Researcher: What is the target, and where does the binder sit?

Modeller: It is a RelE/ParE family toxin from a type II toxin-antitoxin system of Verrucomicrobiota. The binder, a nanobody, is modelled against a mostly helical face. All structures and outcomes here are computed, with no measured affinity behind them.

Researcher: The target sequence is MDRRLVWTEKASGDIEATVRYIARRDPGAAARMGLGIYDRAQILLTQPEAGTILDEQRDGGWRKLIFRRWKIVYAIRGDAVIVGRVWPAAMGEADMQTPL

The starting nanobody, numbered sequentially rather than by an antibody scheme, is EVQLQESGGGLVQAGGSLRLSCAASGSDISHKAIGWYRQAPGKQREVVAVILIFGITGYVDSVKGRFTISRDNAKNTVYLQMNSLKPEDTAVYYCNVIYGNPAARPEWGKGTLVTVSS

A model of the two together, with the target as the first chain:
Amino acid sequence: MDRRLVWTEKASGDIEATVRYIARRDPGAAARMGLGIYDRAQILLTQPEAGTILDEQRDGGWRKLIFRRWKIVYAIRGDAVIVGRVWPAAMGEADMQTPL
Amino acid sequence: EVQLQESGGGLVQAGGSLRLSCAASGSDISHKAIGWYRQAPGKQREVVAVILIFGITGYVDSVKGRFTISRDNAKNTVYLQMNSLKPEDTAVYYCNVIYGNPAARPEWGKGTLVTVSS
Repeated sequence: MDRRLVWTEKASGDIEATVRYIARRDPGAAARMGLGIYDRAQILLTQPEAGTILDEQRDGGWRKLIFRRWKIVYAIRGDAVIVGRVWPAAMGEADMQTPL
Repeated sequence: EVQLQESGGGLVQAGGSLRLSCAASGSDISHKAIGWYRQAPGKQREVVAVILIFGITGYVDSVKGRFTISRDNAKNTVYLQMNSLKPEDTAVYYCNVIYGNPAARPEWGKGTLVTVSS
């Protein structure tokens, strides 16, 4: 079966918030950022283990893939790669207790 | 090669509304980032609104709350609904694809003139 990339509502909302904030002054830069996040995540269709493990001691298998100042937080679930959050790299730990 | 054609401009009084269309041919634009730009006489072309995947949109502050960008994938068309128009919105409006690599950009279209009278 072909691998699928799935974006949770939280993950797409994270991208939307970023785009809306940047676009206030520079909609072009906002669009390039949103596209860059989306495009970076596409490598997970062929390289699902490209990201580093967030917590080796926890069952759940969350990983992060860095794009610019963002962490693309994802997990591998069967034939799907699920992007759970898109989190600022400088903000510390992503909230994985309520991924959605 | 994608080709984009703007339409829907015209003369309108301040406070009025117009809906611009950006019809694409030659390629499907449903997954592309599309921007609406405007250029007033003597000024640089500026991006005022963008639409991305997932229906995500972004607006420059000067048009936020007044302009709405949308996409109809069945018609391969992006729209700009412009409400509460002001004389400072007077410009030629263009649409184009937003790329990280400018070498892949389609040529600019002729644009569509919007004139807002006071």

How does H to T at binder position 31, in CDR1, alter recognition?

Modeller: H31 has no steady contact with the target. Predicted recognition is essentially unchanged. Threonine makes no lasting contact either, which probably explains the indifference. The starting design remains the incumbent, the best so far.

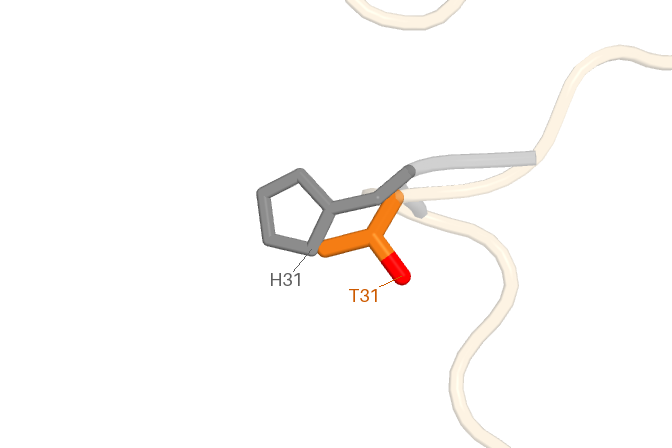
H to T at position 31, with no target residue near enough to draw; close-ups show old side chains gray, new ones orange and target residues blue. In every panel, a dashed line is a polar contact in that particular model; a bond that most other predictions lack is treated as absent in the text.

Researcher: Does I to F at position 53, in CDR2, make it bind better?

Modeller: I53 rests against the target's Y38. Yes, predicted binding rises greatly. F53 keeps that contact and adds target I15, G34 and L35. Glycine has no side chain, so the ring plausibly fills a hollow over G34 that isoleucine cannot reach. This variant becomes the incumbent.

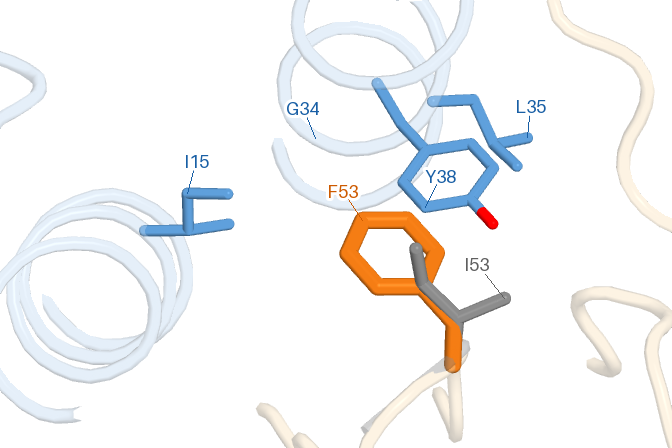
I to F at position 53, with target I15, G34, L35 and Y38.

Researcher: Do F to Y at 53, I to K at 56, G to A at 58 and Y to I at 59 together reduce affinity?

Modeller: F53 occupies that hollow, I56 lies against target I15, E16 and V19, and G58 and Y59 graze the surface around target A23. Yes, predicted affinity drops sharply, and the pose changes. Y53 hydrogen-bonds to target E16, A58 and I59 lie by target P27, and K56 nears the similarly charged target R24. Adding polarity to a greasy patch may be responsible, but no substitution is isolated.

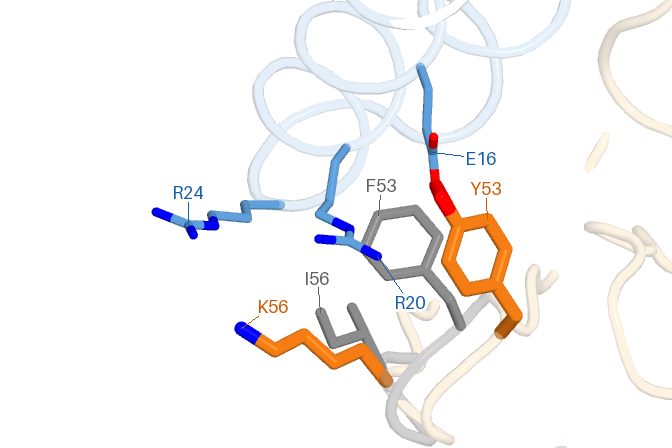
F to Y at 53 and I to K at 56, with target E16, R20 and R24 and the old binder overlaid on the new pose.

Researcher: Is binding preserved, improved or reduced following V to L at 50, L to S at 52, I to V at 56 and I to A at 98?

Modeller: V50, L52 and I98 all meet target A31, while I56 covers target I15, E16 and V19. Predicted binding is greatly reduced. In an altered pose, S52 hydrogen-bonds to target E16, V56 meets target R20, and L50 and A98 barely reach the surface. Shrinking several nonpolar side chains together probably undermines the fit.

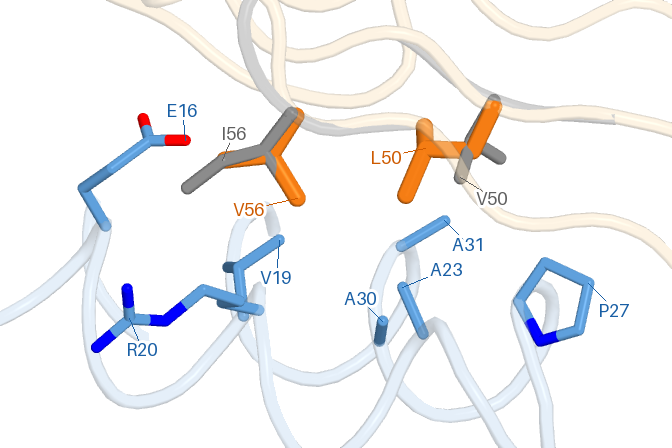
I to V at 56 and V to L at 50, with target V19, R20, P27 and A31 and the old binder overlaid on the new pose.

Researcher: Following V to I at position 50 alone, how does the binder compare with the incumbent?

Modeller: V50 sits against target P27 and A31. The variant is predicted to bind comparably. I50 adds target A30, while the binder's L52 trades target G34 for V19. The extra methyl seems tolerated without benefit, so valine stays.

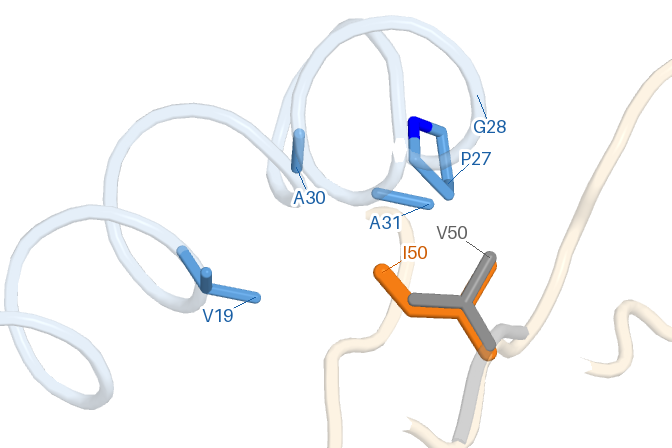
V to I at position 50, with target P27, A30 and A31.

Researcher: How does L to E at position 52 alter recognition?

Modeller: L52 lies on target A31 and G34. Predicted recognition worsens greatly, and no reliable pose emerges. Burying a carboxylate there would likely strip away its water with no charged partner in return.

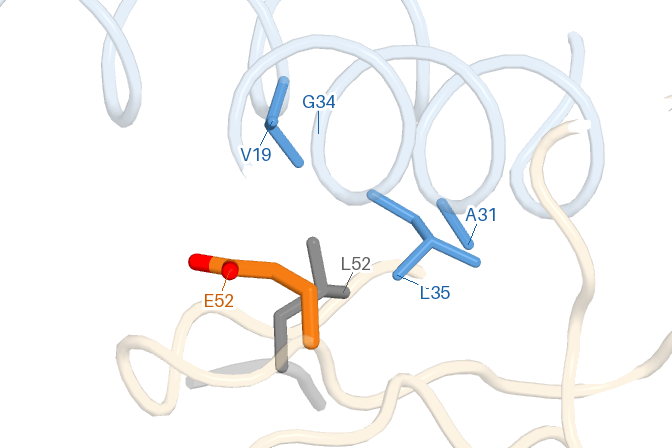
L to E at position 52, with target V19, A31, G34 and L35.

Researcher: Does it bind better with I to F at 56, T to S at 57, G to P at 58 and G to N at 100?

Modeller: I56 covers target I15, E16 and V19. T57 and G58 brush target V19, and G100 skims target R32 and L35. No, predicted binding is far worse, without a trustworthy pose. The ring may crowd the helix, or proline may distort the binder's backbone, but the causes cannot be separated.

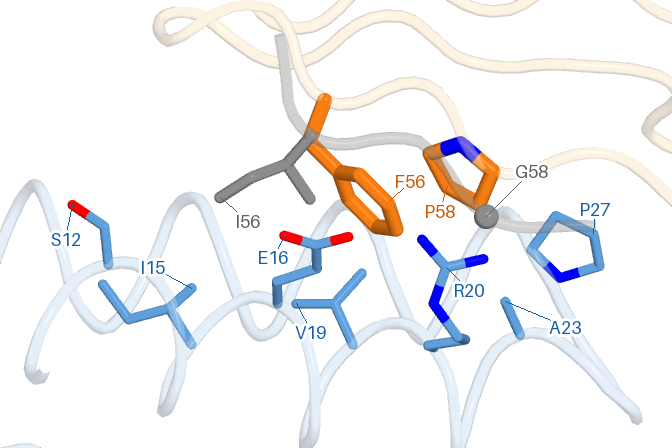
I to F at 56 and G to P at 58, with target I15, E16, V19 and A23.

Researcher: Do A to I at 33, F to M at 54, G to P at 58 and Y to N at 59 reduce affinity?

Modeller: A33 meets target L35, F54 sits against target W7, S12 and Y38, and positions 58 and 59 touch only lightly. Yes, predicted affinity falls steeply, again with no dependable pose. Proline at 58 is shared with the previous variant, making it a suspect, though an unproven one.

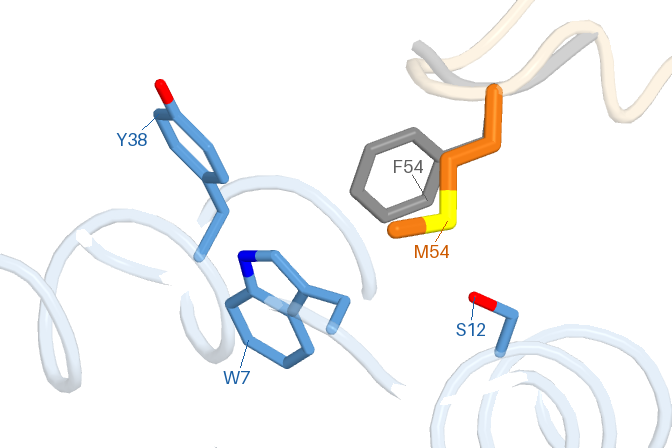
F to M at position 54, with target W7, S12 and Y38.

Researcher: What happens to binding following L to I at 52, F to L at 54, A to D at 103 and P to L at 106?

Modeller: L52 contacts target A31 and G34, and F54 target W7, S12 and Y38. The two CDR3 residues have no steady contact. Predicted binding is preserved. I52 keeps both partners, L54 loses Y38, and positions 103 and 106 stay clear. The binder's F53 exchanges target L35 for W7, and its P102 gains target R32. Gains may offset losses, and the incumbent stays.

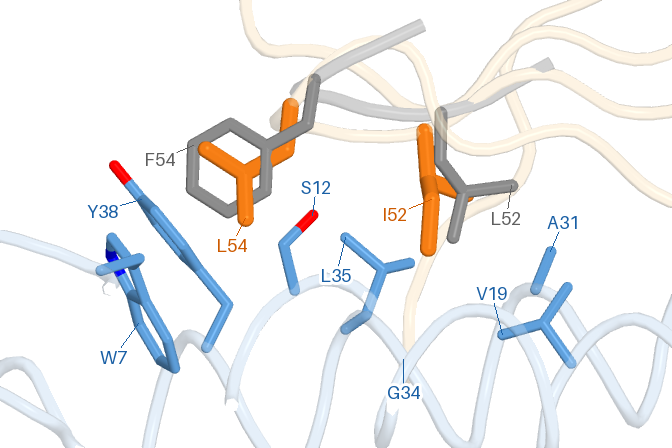
L to I at 52 and F to L at 54, with target W7, S12, A31, G34 and Y38.

Researcher: How does F to T at position 53 compare with the incumbent?

Modeller: F53 spans target I15, G34, L35 and Y38. The variant is predicted to bind far worse. T53 only grazes Y38, the binder's F54 loses target S12, and its V60 loses a backbone hydrogen bond to target A23. Threonine seems too small and polar for the hollow.

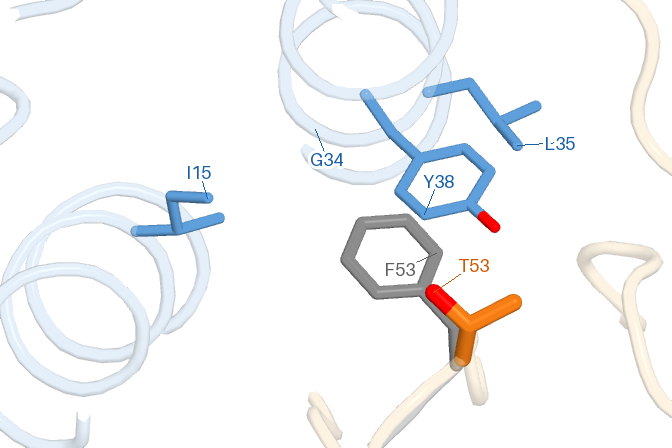
F to T at position 53, with target I15, G34, L35 and Y38.

Researcher: How do L to I at 52, Y to H at 99, G to L at 100 and P to L at 106 alter recognition?

Modeller: L52 rests on target A31 and G34, Y99 and G100 skim target R32 and L35, and P106 has no steady contact. Predicted recognition improves. L100 lies against target L35 and D39, H99 makes a hydrogen bond involving backbone with target R32, and the binder's I98 and P102 also meet R32. I52 keeps only A31, and L106 stays clear. Closer CDR3 packing is the likely reason, though no substitution is isolated. All four enter the new incumbent.

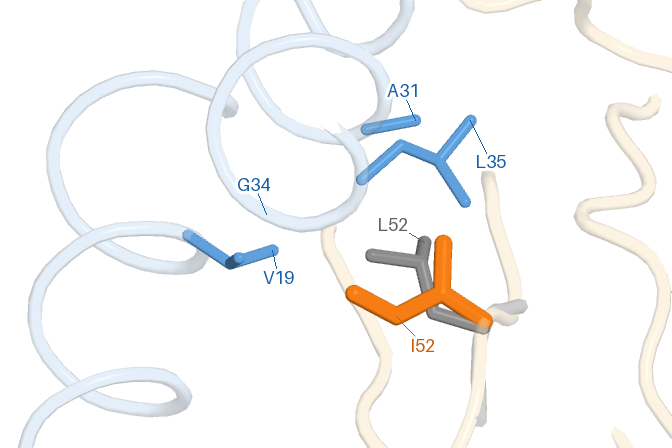
L to I at position 52, with target V19, A31, G34 and L35.

Researcher: Does it bind better with V to A at 50, I to L at 98, L to V at 100 and P to E at 102?

Modeller: V50 meets target P27 and A31, I98 target A31 and R32, L100 target L35 and D39, and P102 target R32. No, predicted binding is much worse. A50 loses A31, L98 loses R32 and V100 loses D39. E102 touches R32 without forming a salt bridge. Thinner packing probably accounts for the drop.

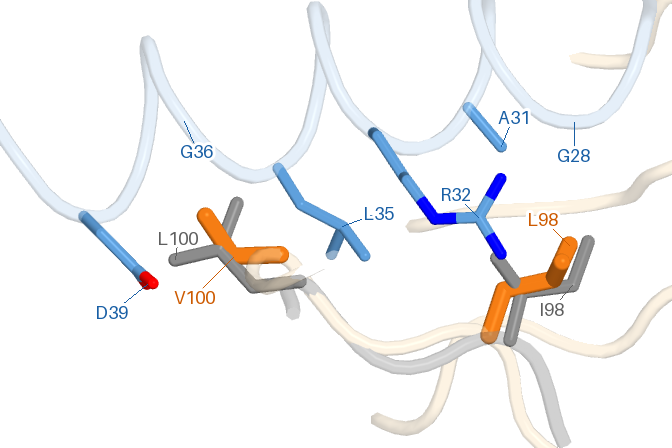
L to V at 100 and I to L at 98, with target A31, R32, L35 and D39.

Researcher: Do F to H at 53, T to N at 57, Y to W at 59 and L to P at 100 reduce affinity?

Modeller: F53 fills its hollow, L100 covers target L35 and D39, and T57 and Y59 brush the helix carrying target R20. Yes, predicted affinity is much lower. N57 hydrogen-bonds to R20 and W59 leans on it, but H53 loses target I15 and G34, and P100 merely skims target R32. The new bonds apparently cannot repay the lost packing.

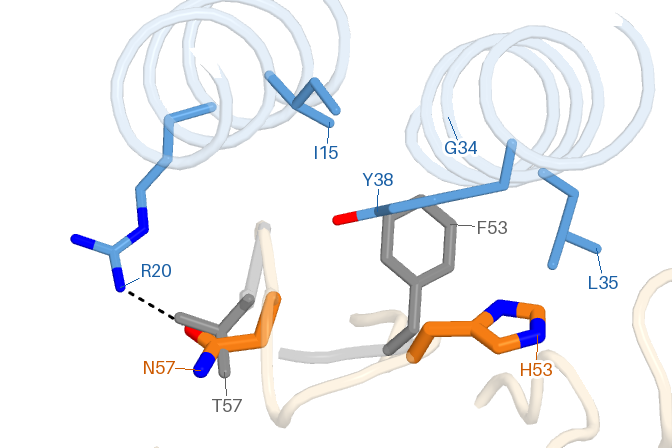
F to H at 53 and T to N at 57, with target I15, R20, G34, L35 and Y38.

Researcher: Is binding preserved, improved or reduced following F to Y at position 54?

Modeller: F54 contacts target W7, S12 and Y38. Predicted binding is reduced. Y54 retains only W7. The added hydroxyl may not fit, pushing the ring away from its other partners.

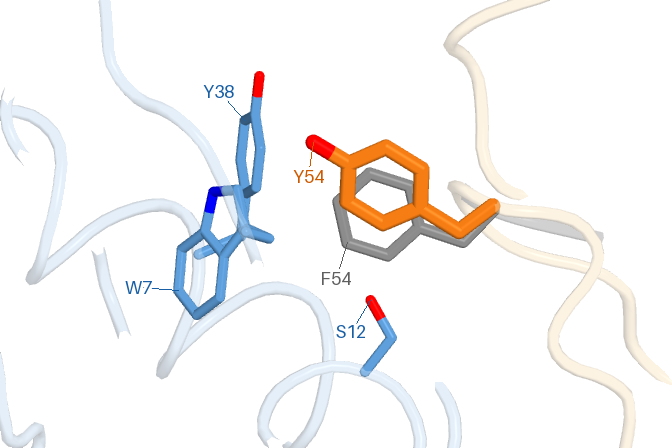
F to Y at position 54, with target W7, S12 and Y38.

Researcher: Following F to W at position 53, how does the binder compare with the incumbent?

Modeller: F53 touches target I15, G34, L35 and Y38. The variant is predicted to bind worse. W53 loses L35, and the binder's F54 loses target S12 and Y38. The larger ring probably displaces its neighbour.

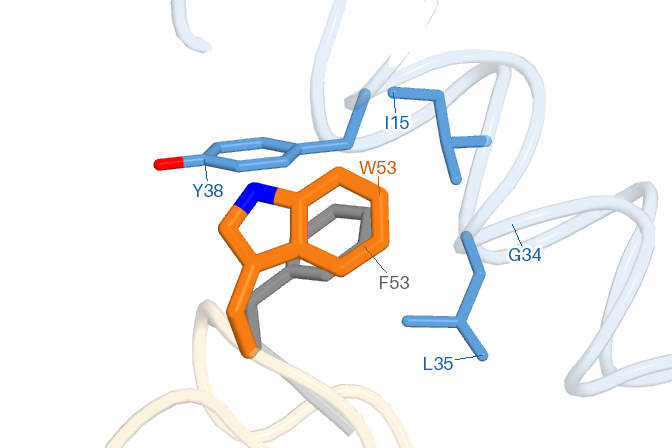
F to W at position 53, with target I15, G34, L35 and Y38.

Researcher: How do H to N at 31, F to I at 53, L to P at 100 and L to P at 106 alter recognition?

Modeller: F53 sits in its hollow, L100 meets target L35 and D39, and H31 and L106 have no steady contacts. Predicted recognition worsens. I53 reaches only target Y38, P100 only target L35, and N31 and P106 stay clear. Losing the ring likely contributes, given its earlier effect alone.

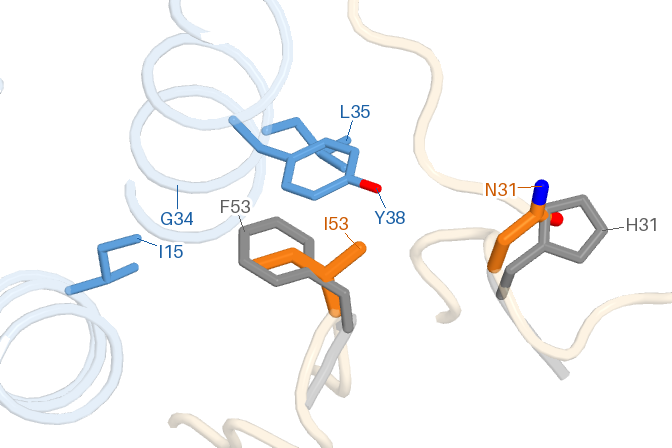
F to I at 53 and H to N at 31, with target I15, G34, L35 and Y38.

Researcher: Which design is best overall?

Modeller: The incumbent carrying I52, F53, H99, L100 and L106 is predicted to bind far better than the start. Its sequence is EVQLQESGGGLVQAGGSLRLSCAASGSDISHKAIGWYRQAPGKQREVVAVIIFFGITGYVDSVKGRFTISRDNAKNTVYLQMNSLKPEDTAVYYCNVIHLNPAARLEWGKGTLVTVSS

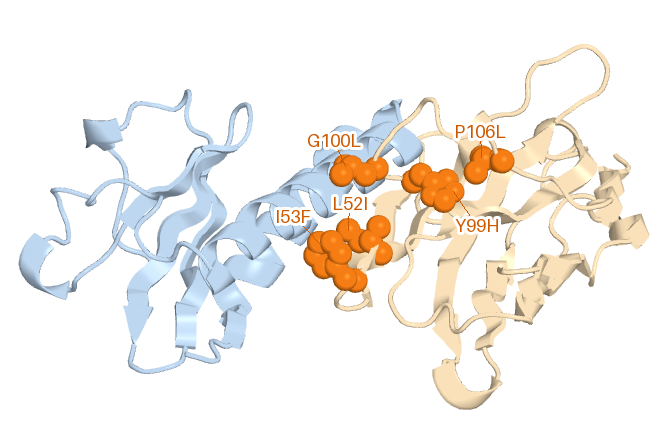
The final complex, with the target pale blue, the binder pale orange and side chains differing from the start as orange spheres.

Researcher: What does this target want from a binder?

Modeller: The predictions favor a snug, nonpolar CDR2. Phenylalanine at 53, against target I15, G34, L35 and Y38, is the clearest preference, with F54 by target W7 and I56 over target V19. Leucine or isoleucine suits position 52, and valine or isoleucine suits 50, both by target A31. In CDR3 they favor I98, H99 and L100 as a group, along target R32, L35 and D39. The binder's V60 and D61 add backbone hydrogen bonds and D61 a salt bridge with target R24, though neither is varied. The predictions argue against glutamate at 52, smaller or bulkier residues at 53, tyrosine at 54 and, less certainly, proline at 58 or 100.